# Minibinder design against a gammaproteobacterial PilZ domain-containing protein

Target sequence: MSQDAGQERRRFFRIDDEVAISYRVISNDEMTKADGLKRNEVEPASLANELEKMNEISRIHFRHVEKESPEVARYFSFIESKIDLLAHHIIMGTDELFVKTIQPVNISASGVSFSVNNALNAGDTVEIKFILTPSLTSIKTLSRVISCEPEGDQFKVAVEYSQLSDEDRDLLIRHIVKKQMNDMREQSD

Starting binder: MKELFLELVKKYKGGQEISAKDERRASIIFKEIVDFFLDFGIDPDSPKNQKLIDKHFKMHLRLI

The two are predicted to dock like this:
């Protein structure tokens, strides 16, 4: 591959992660419909997405409490852990199909590589939905198949996102930074 | 400290003017790294930790 012009666009920063991921192949007929809004419709905010917004706000407040009263902060941390446990059970229970699709992936801000049971063709357009862990926030985007290689009984497919919204890309960037910082800290311990 | 990191983004982009989109993404990365240090009680304003934050920020520039 010529790497000359594509280096920045490729976003070589990739991480190993575990997400729920599903896809469907988009036919040429669906791609050529004048009403492309079906592919770009904004999904309703999920419970997980709403909780993530709240958690970003509470993170700031938690730091103030922790600084002033560590015992109180520890108690709230236990309460937040219980809320997270309950929220995850509710979210996972209401989306049973996505629970069945949890797998290891290699993910970046520009694309994802994952396992499938049936071969795909390079150049295919797919609609991908994946749920980030542990937040359980979701992303849905059209993508293009870059490669599909046999791997054991399955195929390793790599795709590049083609219509990822700015909001979803920001969400993904935040997730990747969080994951990478935590992974580096755990490896240092 | 935010101004220094915006200059790093500009340098990474080859000296080109950074877009509002690039600035937003740089702010997300910077804020998340700083928040990580704050979550563990590490002062992000000390010179040693600022160098470490700069290192992590540079590593994540590829996300922009």
């Amino acid at each position: 591959m010529s790497q000359d012009a594509g280096q920045e666009r490729r976003r070589f920063f990739r991480i190993d992660d575990e997400v729920a991921i599903s896809y469907r192949v988009i036919s040429n007929d669906e791609m050529t419909k004048a009403d492309g809004l079906k592919r770009n419709e904004v999904e309703p905010a999920s419970l997980a997405n709403e909780l993530e917004k709240m958690n970003e706000i509470s993170r700031i407040h938690f730091r103030h409490v922790e600084k002033e009263s560590p015992e109180v902060a520890r108690y709230f941390s236990f309460i937040e852990s219980k809320i997270d446990l309950l929220a995850h059970h509710i979210i996972m229970g209401t989306d049973e199909l996505f629970v069945k699709t949890i797998q290891p992936v290699n993910i970046s801000a520009s694309g994802v590589s994952f396992s499938v049971n049936n071969a795909l063709n390079a150049g295919d357009t797919v609609e991908i939905k994946f749920i980030l862990t542990p937040s359980l926030t979701s992303i849905k985007t059209l993508s293009r198949v870059i490669s599909c290689e046999p791997e054991g009984d399955q195929f390793k497919v790599a795709v590049e996102y083609s219509q990822l919204s700015d909001e979803d890309r920001d969400l993904l960037i935040r997730h990747i930074v969080k994951k990478q910082m935590n992974d580096m800290r755990e490896q240092s311990d | 400290m935010k101004e220094l990191f915006l200059e790093l983004v500009k340098k990474y982009k080859g000296g080109q003017e950074i877009s509002a989109k690039d600035e937003r993404r740089a702010s997300i990365i910077f804020k998340e790294i700083v928040d990580f240090f704050l979550d563990f009680g590490i002062d992000p304003d000390s010179p040693k930790n600022q160098k470490l934050i700069d290192k992590h920020f540079k590593m994540h520039l590829r996300l922009i």

All structures and effects on binding described here come from computation, not experiment.

## Helix 2 and the charged face of the target

The first step is E32Y. In the starting design, which serves as the parent, binder E32 forms a salt bridge with target R59, sits near the like-charged E56, and rests against R174, V177 and K178. When placed in the parent, E32Y shifts predicted binding very unfavorably and is dropped. The variant cannot be placed reliably on the target, so its contacts are unknown. A rigid aromatic ring may be too bulky here.

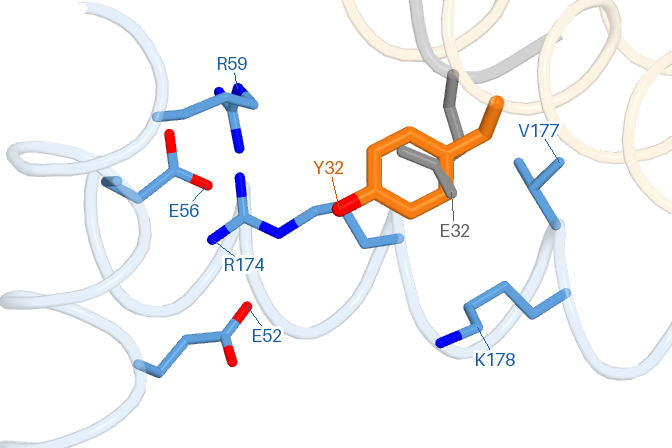
E32Y, with the old side chain in gray, the new one in orange, and target residues including R59, R174, V177 and K178 in blue. Throughout, dashed lines are the polar contacts of just the one model drawn; a bond that most other predictions lack is treated as absent in the text.

I28W replaces a binder isoleucine that lies against target D170 and R174. In the I28W variant, predicted recognition of the target is far poorer than in the parent, so I28 stays. No dependable binding mode emerges, possibly because the indole needs more room than the facing helices allow.

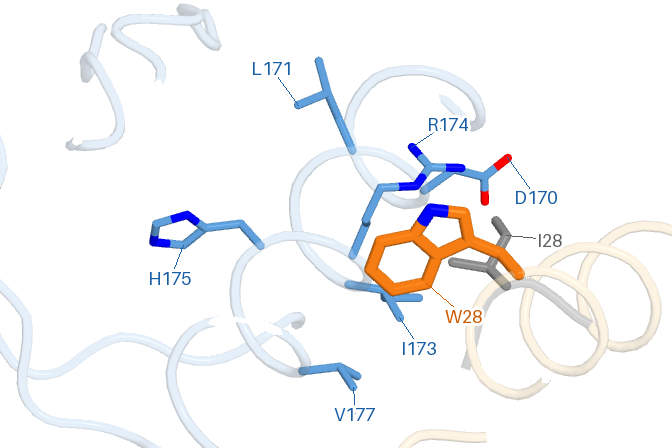
I28W overlaid on the parent's pose, near target D170, I173, R174 and V177.

F36L removes the binder ring that touches target M181, N182 and R185. Relative to the parent, F36L is predicted to make the design a much poorer binder, and it is discarded. The variant's position on the target is uncertain, and the contacts do not explain why leucine costs so much.

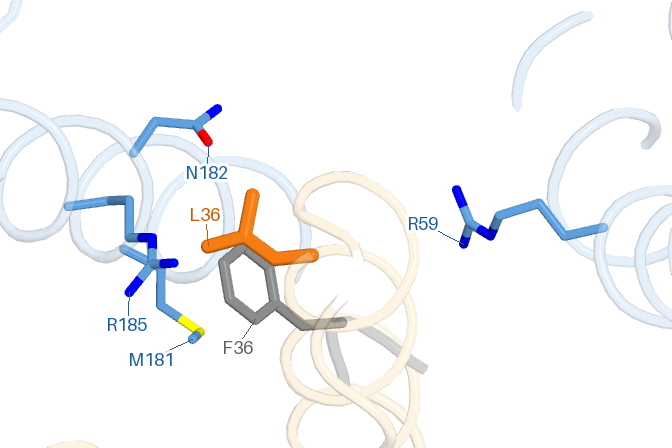
F36L with target R59, M181, N182 and R185.

R25K exchanges one positive side chain for another. Binder R25 pairs with target D166 and D170 and lies along I173 and the like-charged R169. With R25K in place, the modelled binder greatly underperforms the parent, which keeps its arginine. No trustworthy complex results. Charge alone seems insufficient, perhaps because lysine lacks the reach and the flat, hydrogen-bonding guanidinium group of arginine.

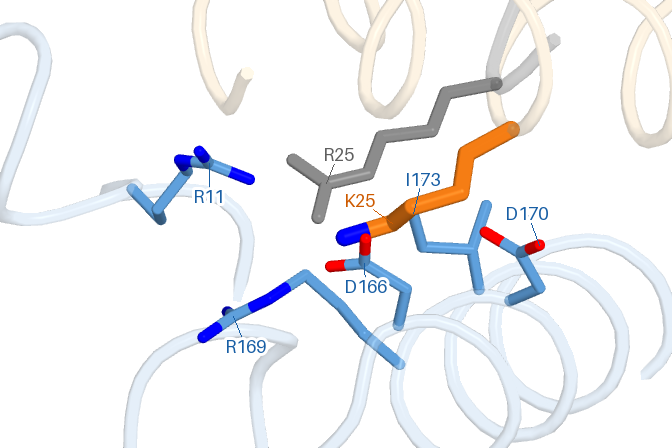
R25K overlaid on the parent's pose, near target D166, R169, D170 and I173.

I28A trims the binder side chain that meets target D170 and R174 to a methyl group. Introduced into the parent, it moves computed binding sharply in the unfavorable direction and is rejected. Here too the binder has no clear placement. Since both tryptophan and alanine fare badly, the site probably needs a side chain that fills the gap without overfilling it.

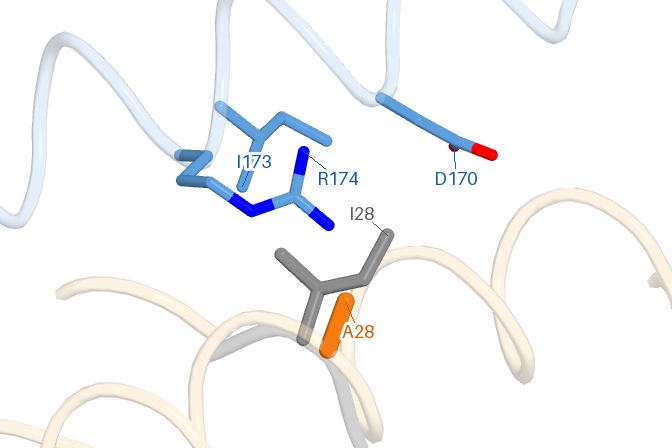
I28A overlaid on the parent's pose, near target D170, I173 and R174.

## The histidines of helix 3

H60W enlarges a binder residue nestled among target F13, V177 and Q180. In the H60W variant, recognition of the target is expected to be much poorer than in the parent, and H60 is retained. The model is too uncertain to assign new contacts. The larger ring may crowd these neighbors, and it also changes the hydrogen-bonding options at the site.

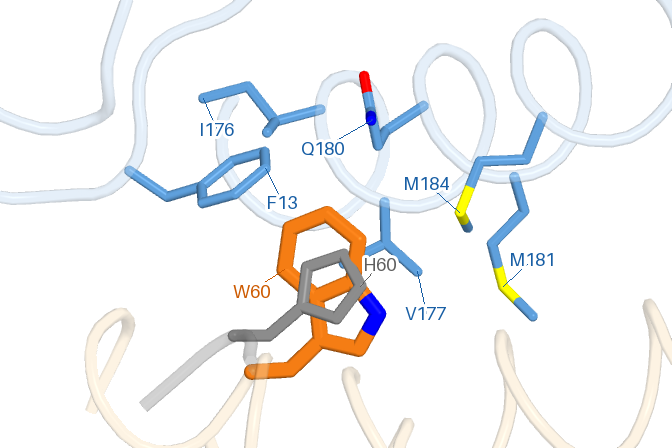
H60W with target F13, I176, V177, Q180, M181 and M184.

H56M alters the binder histidine that leans on target M181 and M184. Relative to the parent, H56M gives a poorer predicted binder and is not kept. M56 touches the same methionines, and binder D35 gains a salt bridge with target R59, so the contacts do not account for the decline. A nonpolar residue facing nonpolar neighbors is not automatically an improvement.

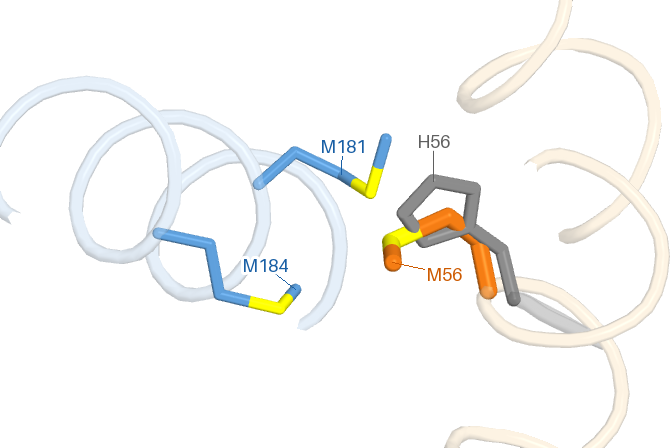
H56M with target M181 and M184.

## The end of helix 2, beside target M181 and R185

F40Q puts a polar amide in place of the binder ring that rests on target R185. With F40Q in place, the binder roughly matches the parent in predicted binding, and the parent stays as it is. Q40 only grazes R185. Binder F37 and H60 now reach target M181, and binder D35 pairs with target R59, while binder R25 loses its packing against target R169. Either the ring contributes little or these adjustments offset its loss.

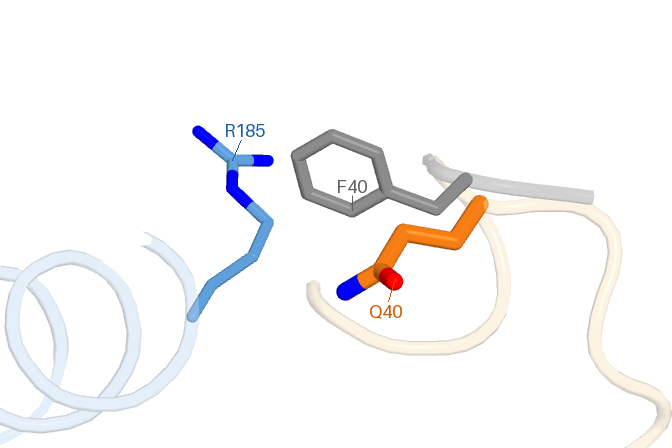
F40Q with target R185.

F36S puts a small polar residue where the binder's phenylalanine meets target M181, N182 and R185. When placed in the parent, F36S favorably shifts predicted binding, and this variant becomes the new parent. S36 touches only M181, but binder F37 and F40 now close against that methionine too. A small residue may let its neighbors settle onto the target. Leucine might be too large to permit this while also lacking the flat face of phenylalanine.

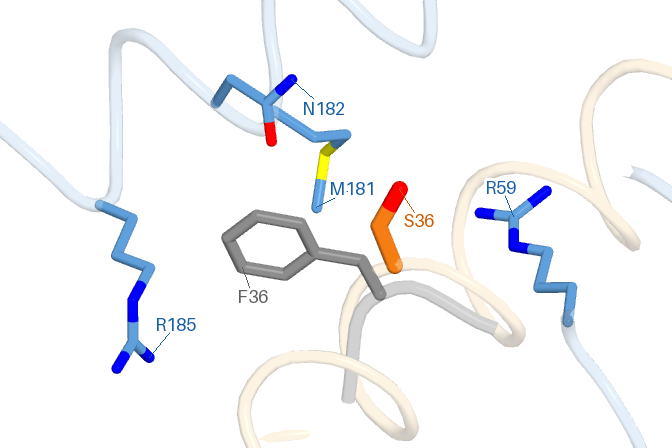
F36S with target R59, M181, N182 and R185.

## Helix 2 opposite target D166 and D170

I28S, made in the parent carrying S36, shortens the binder side chain that contacts target D170 and R174 and makes it polar. In the I28S variant, computed recognition of the target falls far below that of the parent, and the edit is dropped. There is no reliable complex to inspect. As with alanine, the likely cost is lost nonpolar packing against the stem of R174.

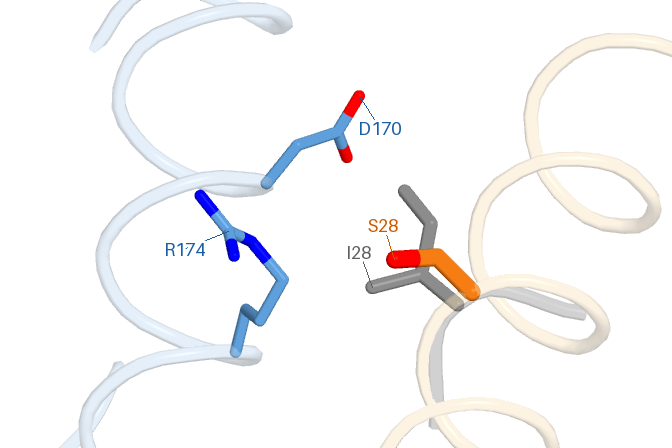
I28S overlaid on the parent's pose, near target D170 and R174.

R25K is now tried alongside S36. In this parent, binder R25 forms a salt bridge with target D166 and runs along R169 and I173. Relative to the parent, R25K again makes a far poorer predicted binder and is set aside. Its docking remains unresolved. The same result in both backgrounds supports the inference that the shape of arginine matters here.

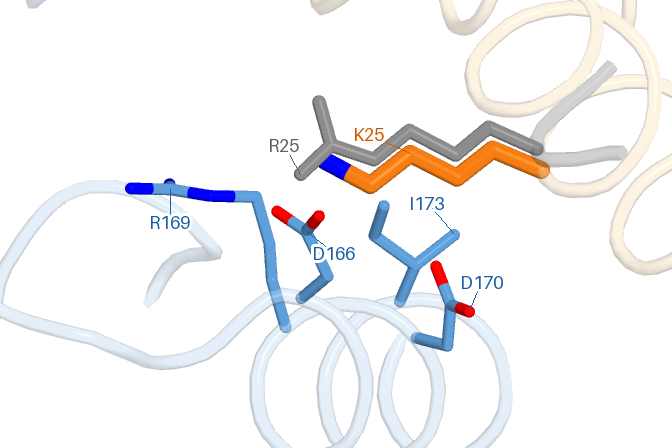
R25K overlaid on the pose of the S36 parent, near target D166, R169, D170 and I173.

## The edges of the interface

D35Y replaces a binder aspartate that touches target R59 and R63, engaging R63 through a salt bridge and a backbone hydrogen bond. With D35Y in place, the binder is predicted to perform about as well as the parent, which keeps D35. Y35 lies against R59 but gives up R63, and binder D39 loses its packing with R59 and its salt bridge to R63. Contact between the ring and the arginine may compensate for the lost charge pairing.

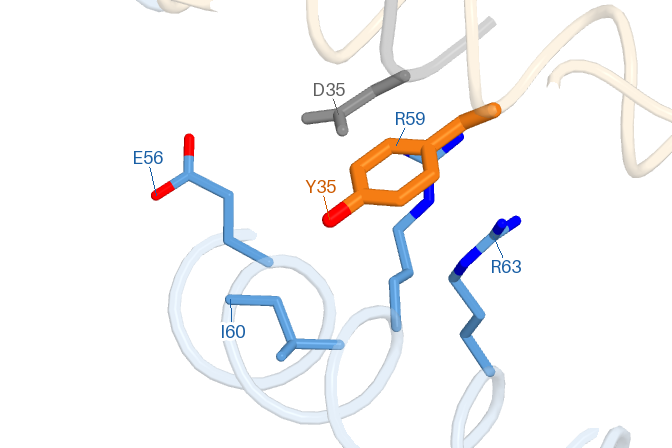
D35Y with target E56, R59, I60 and R63.

R62N changes a residue in binder helix 3 that, in this parent, only brushes target F12. Placed in the parent, R62N leaves modelled binding about where it was and is not carried forward. N62 makes glancing contact with target F12 and F13. The position is probably too peripheral for this change in length and charge to matter.

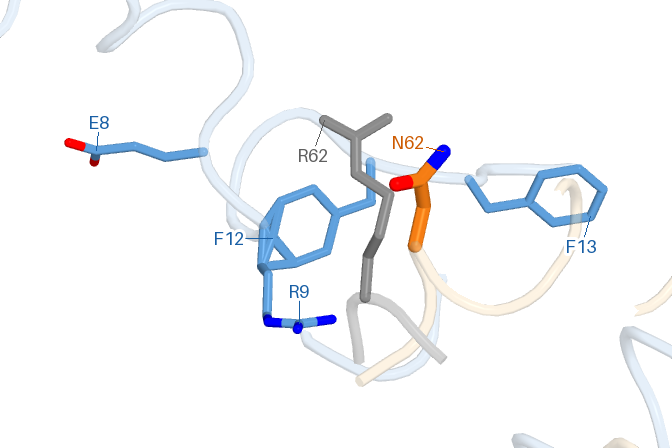
R62N with target E8, R9, F12 and F13.

D35R reverses the charge of the binder aspartate that pairs with target R63 and touches R59. In the D35R variant, predicted recognition of the target is far poorer than in the parent, so D35 remains. R35 sits against the like-charged R59. Binder D39 no longer packs with R59, although binder F40 gains contact with target N182. Because neutral tyrosine is tolerated, repulsion is a likelier cause than the loss of the aspartate itself.

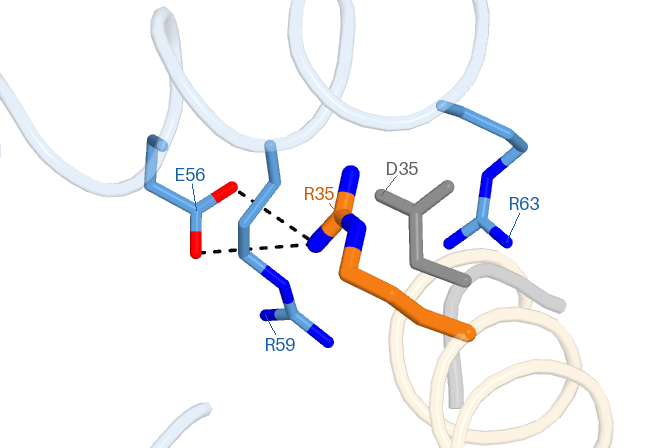
D35R with target E56, R59 and R63.

R24K edits the binder arginine that forms a salt bridge with target D170. Relative to the parent, R24K is expected to make the design a much poorer binder, and it is rejected. The prediction does not settle on a binding mode. As at position 25, lysine may be unable to reproduce the way arginine meets a carboxylate.

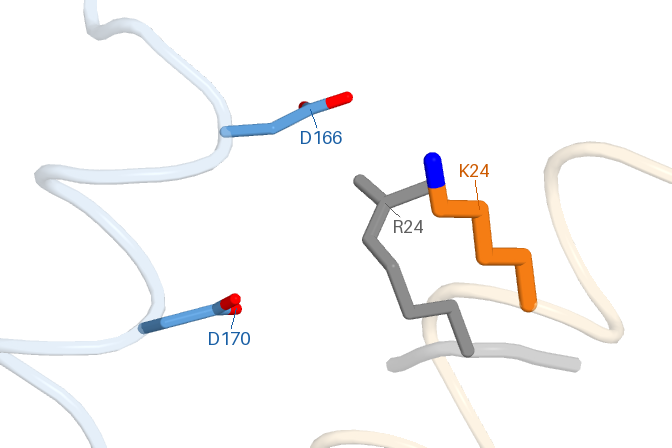
R24K overlaid on the parent's pose, near target D166 and D170.

## The middle of helix 2

E32L removes the binder carboxylate that pairs with target R59 and lies near E56, on a side chain that rests against R174, V177 and K178. With E32L in place, the binder outperforms the parent in predicted binding, and the edit is kept. L32 still meets R174, V177 and K178, with neither the salt bridge nor the like-charge encounter. Binder D35 now pairs with target R59, and binder R25 gains a hydrogen bond to the backbone of target D166. Packing is lost between binder I28 and target D170, and between binder D39 and target R59.

Leucine probably suits the nonpolar surface formed by the valine and the arginine and lysine stems, and it may also relieve repulsion from E56. Tyrosine removes the charge too, so shape seems to matter, although that edit is tested only without S36.

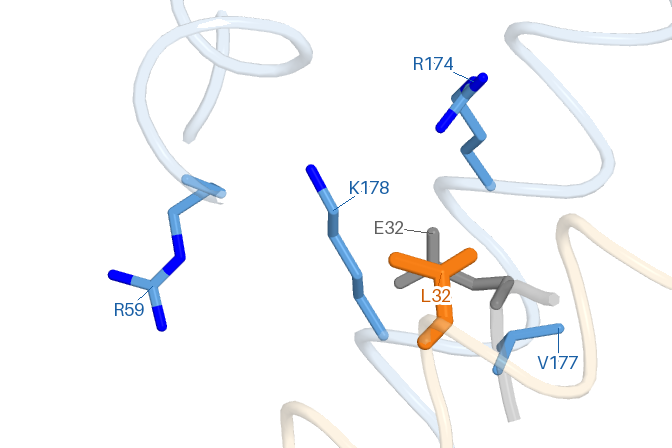
E32L with target R59, R174, V177 and K178.

## The whole interface

The best design carries E32L and F36S. It is predicted to bind far better than the starting design, and its interface is modelled with confidence.

Final binder: MKELFLELVKKYKGGQEISAKDERRASIIFKLIVDSFLDFGIDPDSPKNQKLIDKHFKMHLRLI

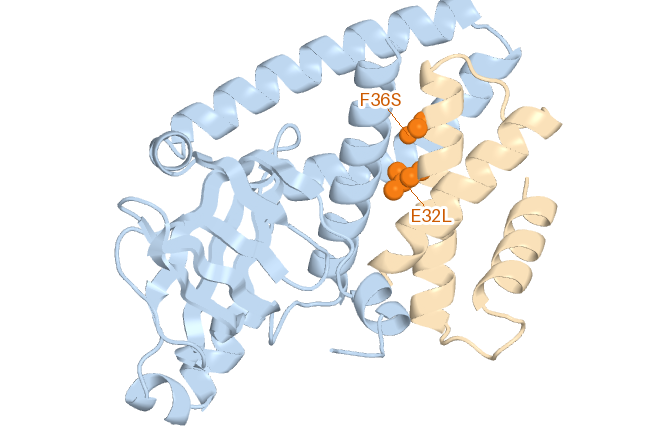
The final complex, with the target in pale blue, the binder in pale orange, and the side chains changed by E32L and F36S as orange spheres.

The predictions favor a helix 2 that is positive at one end, nonpolar in the middle and negative at the other end. Binder K21, R24 and R25 meet target D166 and D170, with arginine strongly preferred to lysine at 24 and 25. Medium-sized aliphatic residues, binder I28, I29 and L32, cover target I173, R174, V177 and K178. Serine is favored at binder position 36, where it joins I33, F37 and F40 around target M181. Binder D35 and D39 complement target R59 and R63.

On helix 3, the predictions favor keeping binder H56 against target M181 and M184, and binder H60 against target F13, V177 and Q180. Binder positions 35, 40 and 62 tolerate tyrosine, glutamine and asparagine, respectively, without clear gain. The choices to avoid are a very small or very large residue at 28, a positive charge at 35 and, at least in the starting background, tyrosine at 32, leucine at 36, methionine at 56 and tryptophan at 60.